# A nanobody interface with a bacterial glyoxalase-family protein

The target was a glyoxalase/bleomycin resistance/dioxygenase family protein from *Pseudomonas aeruginosa*.

Target sequence: MHASGMVLYVADLEKMARFYGQAFDLAISAGDHEHRVLCGEAFELVLLVTPAAQRAQATGQGARRGNCAIKPVFFVADLALLRRRLATLGGSLAPPEQAWSFAGHQVCDAIDPEGNVLQLRMPLRD

Starting nanobody, numbered sequentially rather than by an antibody scheme: QVQLQESGGGLVQAGGSLRLSCAASGNISSTSSRGWYRQAPGKEREFVAAIYSDGDTDYADSVKGRFTISRDNAKNTVYLQMNSLKPEDTAVYYCASVNGKYWGQGTQVTVSS

All structures and binding outcomes described here were predicted by computation, and none was measured experimentally.

## Polar contacts in CDR1 and CDR2

The first candidate changed the binder's serine 33 to valine, in CDR1, and underperformed the starting design in silico. Ser33 had hydrogen-bonded to target Asp25 through both its backbone and its side chain. Valine has no hydroxyl to offer the carboxylate, which may explain why no reliable binding pose was found. The starting design remained the current lead.

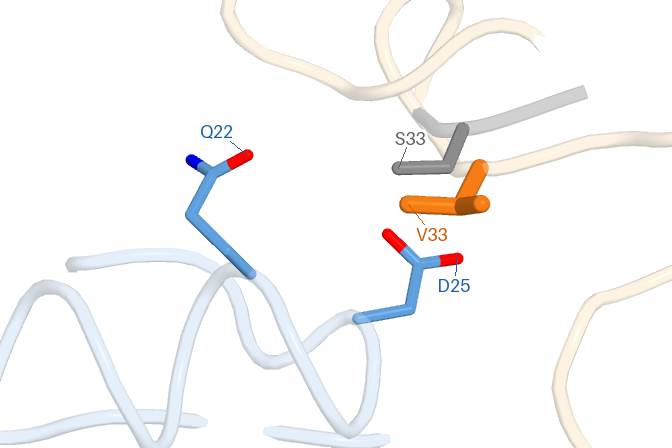
Serine 33 to valine near target Gln22 and Asp25, with the old side chain in gray, the new one in orange and target residues in blue. Only one of the repeated predictions is pictured each time, with dashes for its possible hydrogen bonds; the text goes by what most predictions agree on, which may be fewer bonds.

In CDR2, the substitution of aspartate 54 to threonine was disfavored by the calculation. Asp54 had formed a salt bridge with target Arg85 while resting against target Gln22 and hydrogen-bonding to it through the backbone. The candidate could not be placed with confidence, plausibly because neutral threonine cannot sustain the charge pair.

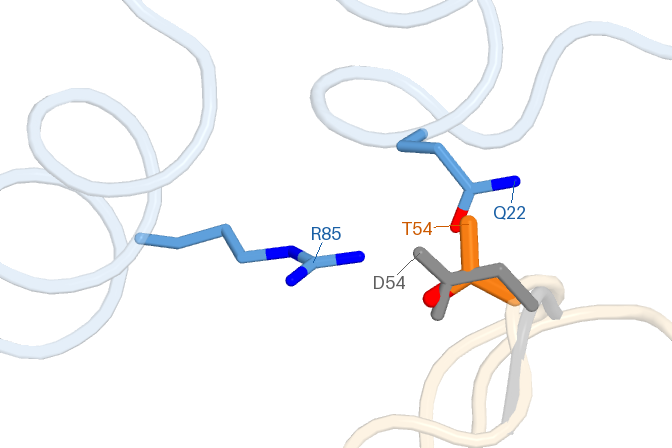
Aspartate 54 to threonine, laid onto the earlier design's pose, with target Gln22 and Arg85.

Changing the adjacent serine 53 to histidine made no appreciable difference in silico. Serine's hydrogen bond to target Gln22 gave way to bonds with the backbone of target Gly21 and Leu26, along with packing against Gly21. Nearby binder residues gained contacts, but Asp54 lost its salt bridge and its backbone bond to Gln22, so gains and losses may have cancelled. Serine was retained.

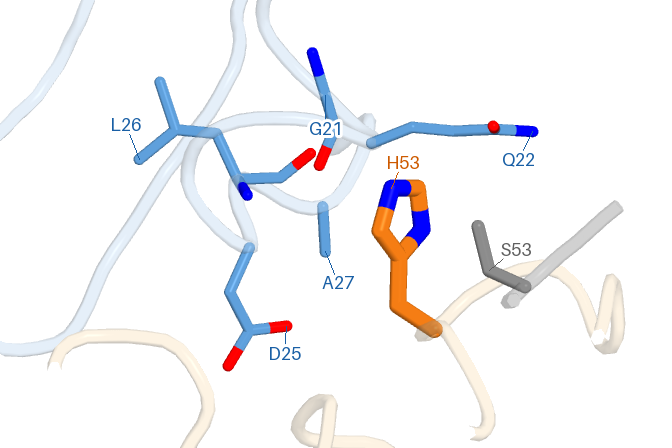
Serine 53 to histidine among target Gly21, Gln22, Asp25, Leu26 and Ala27.

## Loop positions in CDR3 and CDR1

The CDR3 substitution of asparagine 99 to methionine came out level with the current lead and was not adopted. Asparagine had only grazed target Phe75, Val76 and Ala77, whereas methionine packed against target Phe24 and Val76. The cost of ordering a flexible side chain may have offset this nonpolar contact.

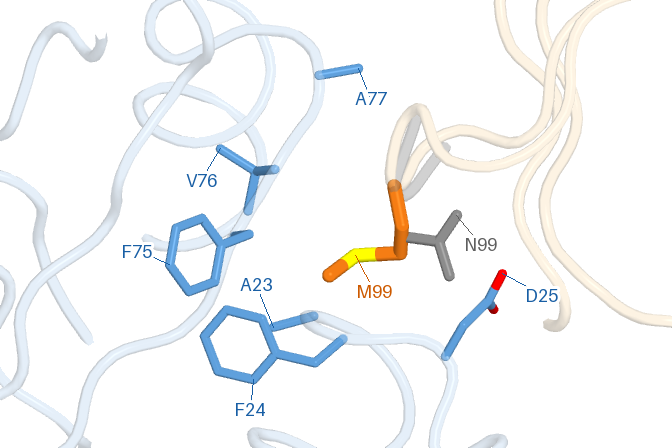
Asparagine 99 to methionine between target Ala23 to Asp25 and Phe75 to Ala77.

The calculation was indifferent to changing serine 32 to asparagine in CDR1. Serine had merely brushed target Asp25, and asparagine found no lasting partner, so little appeared to be at stake. Serine stayed.

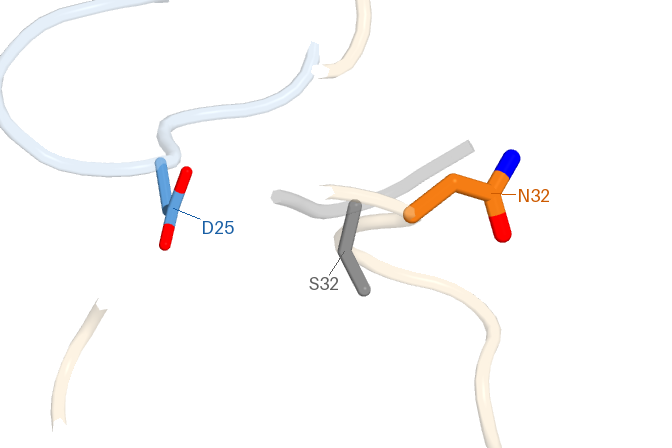
Serine 32 to asparagine beside target Asp25.

A candidate converting glycine 100 to isoleucine, in CDR3, performed about as well in silico as the current lead. Both residues made only glancing contact with target Ala77, and binder Lys101 ceased to pack against target Glu41. The added bulk apparently found no useful surface and was not kept.

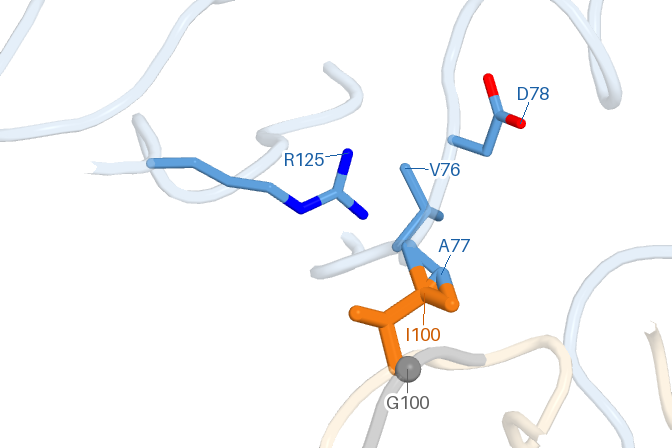
Glycine 100 to isoleucine with target Val76, Ala77, Asp78 and Arg125.

## CDR2 and CDR3 along the target's helices and strand

Substituting aspartate 54 to histidine gave a candidate that underperformed in silico. No dependable pose emerged to replace the one in which Asp54 engaged target Gln22 and Arg85. As with threonine, the missing negative charge was a likely cause.

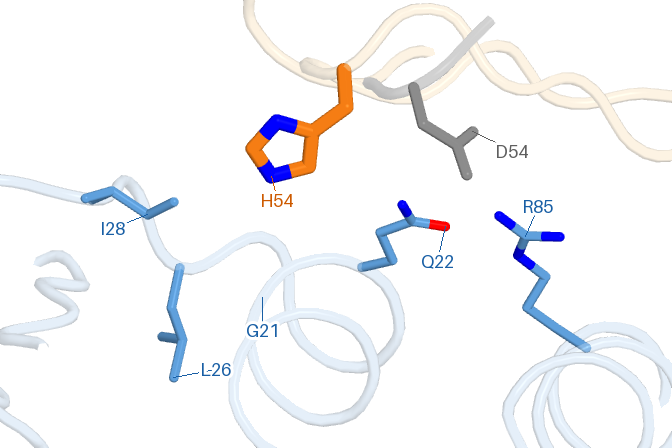
Aspartate 54 to histidine with target Gly21, Gln22, Leu26, Ile28 and Arg85.

The change of tyrosine 52 to valine, in CDR2, was disfavored by the calculation. Tyr52 had lain against target Arg85, and without it the pose became uncertain. An aromatic ring offers arginine a broad, flat surface that valine was probably too small to supply.

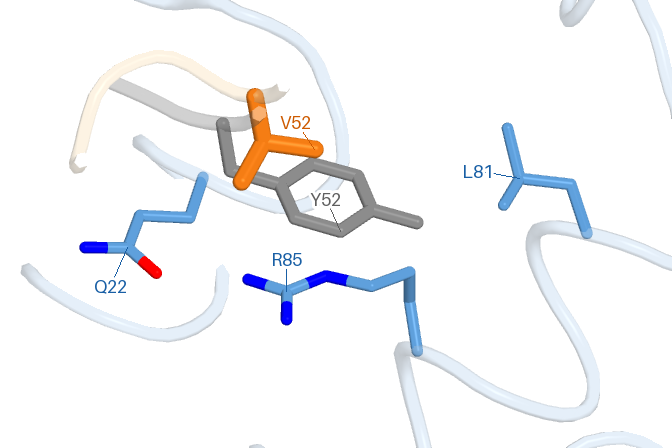
Tyrosine 52 to valine with target Gln22, Leu81 and Arg85.

The next candidate, aspartate 54 to glutamine, underperformed the current lead in silico. Glutamine can hydrogen-bond but cannot reproduce the salt bridge to target Arg85, and the complex was not modelled convincingly. Together with threonine and histidine, it suggested that polarity alone was insufficient here.

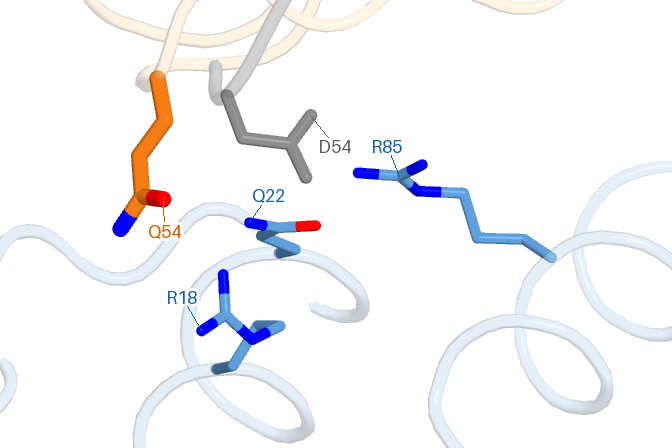
Aspartate 54 to glutamine with target Arg18, Gln22 and Arg85.

In CDR3, changing asparagine 99 to glycine was disfavored by the calculation. The marginal contacts of Asn99 with target Phe75, Val76 and Ala77 did not explain why its removal left no reliable pose. Glycine may have made the loop too flexible.

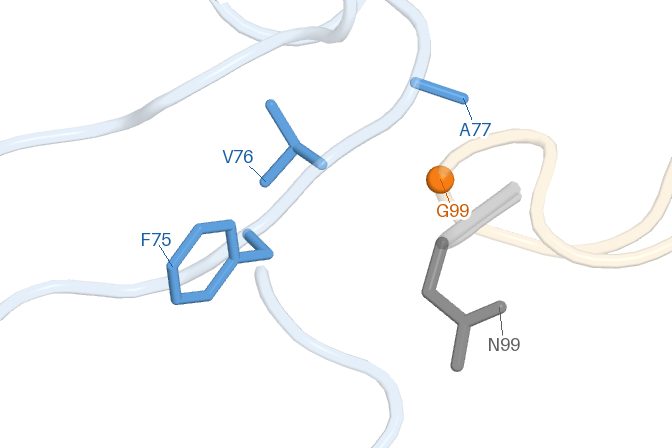
Asparagine 99 to glycine beside target Phe75, Val76 and Ala77.

With the CDR2 substitution of aspartate 58 to arginine, the binder underperformed in silico. Asp58 had packed against target Leu81 and paired with target Arg84. Reversing its charge would bring a positive group toward target Arg84 and Arg85, and repulsion probably contributed to the lack of a credible pose.

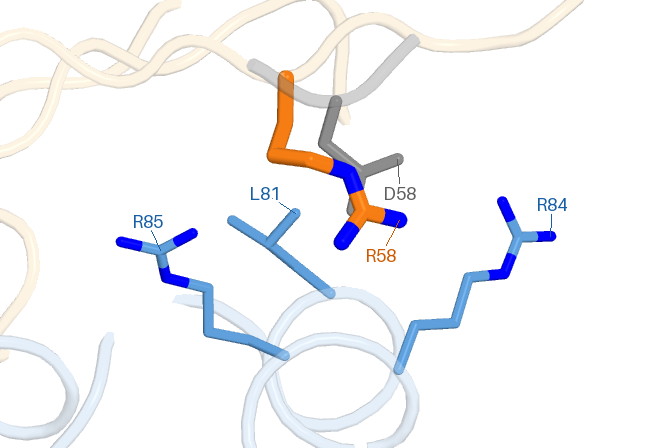
Aspartate 58 to arginine with target Leu81, Arg84 and Arg85.

Changing tyrosine 52 to asparagine produced a candidate that the calculation disfavored. The ring that had covered target Arg85 was gone, and the binder's placement was doubtful. Since polar asparagine and nonpolar valine both fell short, loss of the ring seemed the common cause. The starting design was still the current lead.

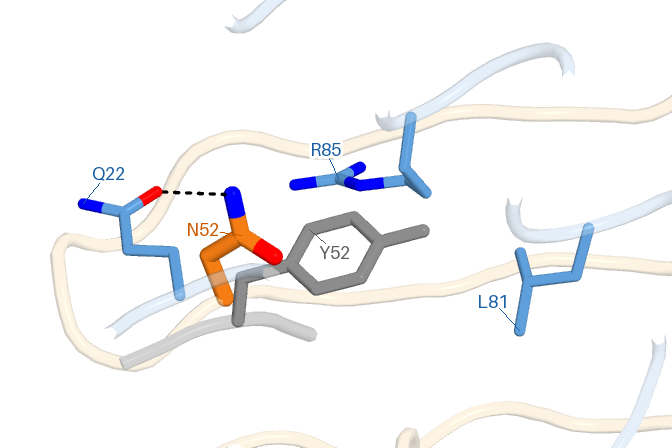
Tyrosine 52 to asparagine with target Gln22, Leu81 and Arg85.

The substitution of asparagine 99 to isoleucine outperformed the current lead in silico by a wide margin. Where asparagine had skimmed the target, Ile99 packed against target Phe24 and Asp25. Binder Gly100 gained a backbone-to-backbone hydrogen bond with Phe75 in a target strand, and binder Ser53 gained a hydrogen bond to Asp25, although binder Lys101 lost its packing and salt bridge with target Glu41.

Methionine had also reached Phe24 without benefit, so hydrophobicity alone was an unlikely explanation. Isoleucine branches close to the backbone and may have held the loop in a shape suited to pairing with the strand, an interpretation consistent with the glycine result. This candidate became the current lead.

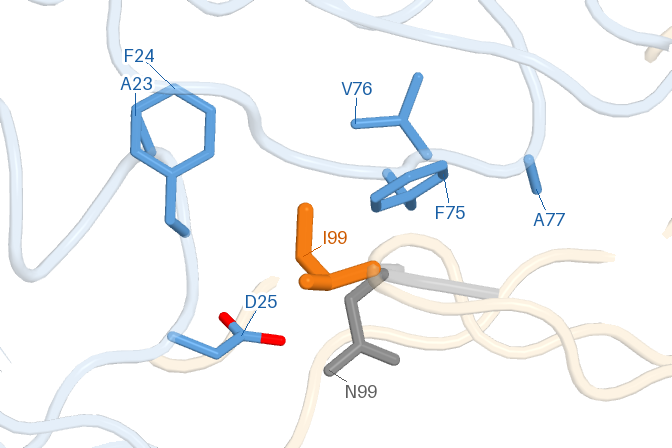
Asparagine 99 to isoleucine between target Ala23 to Asp25 and Phe75 to Ala77.

## The surfaces around target Asp25 and Arg85

On the Ile99 background, changing serine 53 to methionine was favored by the calculation. A hydrogen bond to target Asp25 was exchanged for packing against target Gln22 and Asp25. Even polar residues expose carbon atoms, and methionine may have fitted against them without the disturbance to binder Asp54 seen with histidine on the earlier background. Met53 joined Ile99 in the current lead.

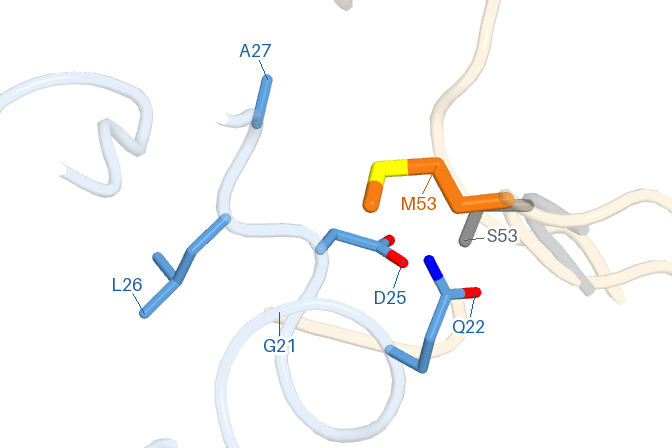
Serine 53 to methionine among target Gly21, Gln22, Asp25, Leu26 and Ala27.

Tyrosine 52 to asparagine, tried again in this setting, underperformed severely in silico. Tyr52 by now rested on target Leu81 as well as Arg85, and its replacement again yielded no trustworthy pose. The gains at positions 53 and 99 apparently could not compensate for the missing ring, and tyrosine was kept.

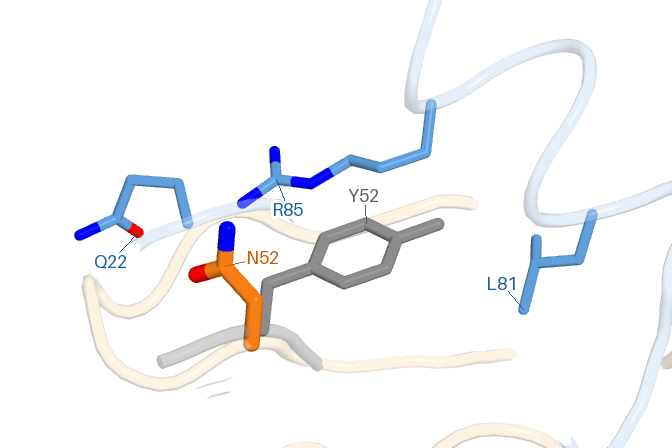
Tyrosine 52 to asparagine, laid onto the earlier design's pose, with target Leu81 and Arg85.

A candidate changing tyrosine 52 to phenylalanine outperformed the current lead in silico. Phe52 packed against target Leu81 and Arg85 just as tyrosine had, so the contacts did not account for the gain. Removing the hydroxyl may have spared the cost of partly burying a polar group. Phe52 was carried forward with Met53 and Ile99.

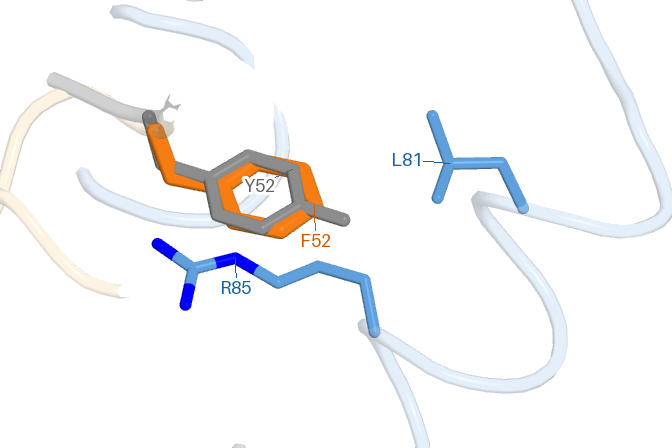
Tyrosine 52 to phenylalanine with target Leu81 and Arg85.

In CDR1, the substitution of serine 32 to aspartate was neither favored nor disfavored. Serine had scarcely reached target Asp25, while aspartate packed against it and brought like charges together. Repulsion may have balanced that packing and the new hydrogen bond and packing between binder Asn27 and target Glu41. The substitution was set aside.

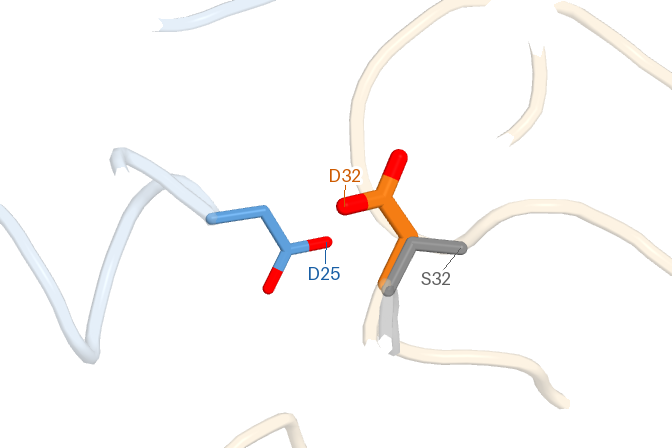
Serine 32 to aspartate beside target Asp25.

## The interface as a whole

The best design combined tyrosine 52 to phenylalanine, serine 53 to methionine and asparagine 99 to isoleucine. It far outperformed the starting nanobody in silico, and its interface was predicted with confidence.

Final sequence: QVQLQESGGGLVQAGGSLRLSCAASGNISSTSSRGWYRQAPGKEREFVAAIFMDGDTDYADSVKGRFTISRDNAKNTVYLQMNSLKPEDTAVYYCASVIGKYWGQGTQVTVSS

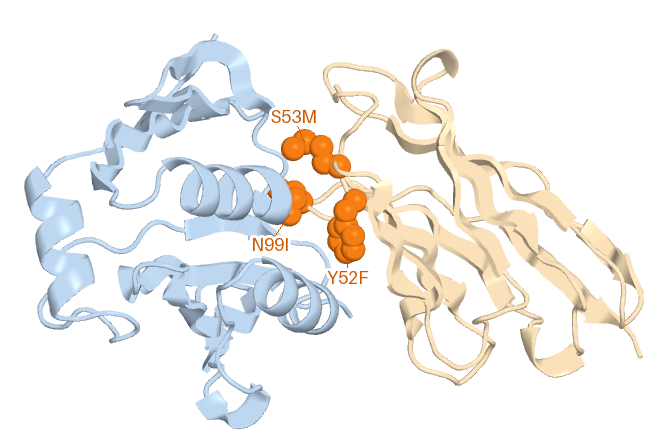
The whole final complex, with the target in pale blue, the binder in pale orange and side chains that differ from the start as orange spheres.

The predictions favored a binder that met the target's helical arginines with acidic side chains, pairing Asp54 and Asp56 with target Arg85, and Asp58 with target Arg84. Beside these charges, binder Phe47, Ala50, Phe52 and Val98 gathered around target Leu81, with a plain aromatic ring preferred at position 52. Position 53 did best with a flexible nonpolar side chain against target Gln22 and Asp25, and position 99 with a branched hydrophobic one against target Phe24.

Hydrogen bonds completed the modelled interface. The backbones of binder Val98 and Gly100 paired with those of target Ala77 and Phe75, while binder Ser33, Tyr37 and Tyr102 bonded to target Asp25, Asp78 and Glu41, respectively. Positions 37, 47, 50, 56, 98 and 102 were never varied, so their roles rested on modelled contacts alone.

The predictions argued against removing the negative charge at position 54, reversing it at 58, replacing the ring at 52 with a small side chain, trading the hydroxyl-bearing serine at 33 for valine, or placing glycine at 99. The larger side chains tried at positions 32 and 100 brought no computed advantage.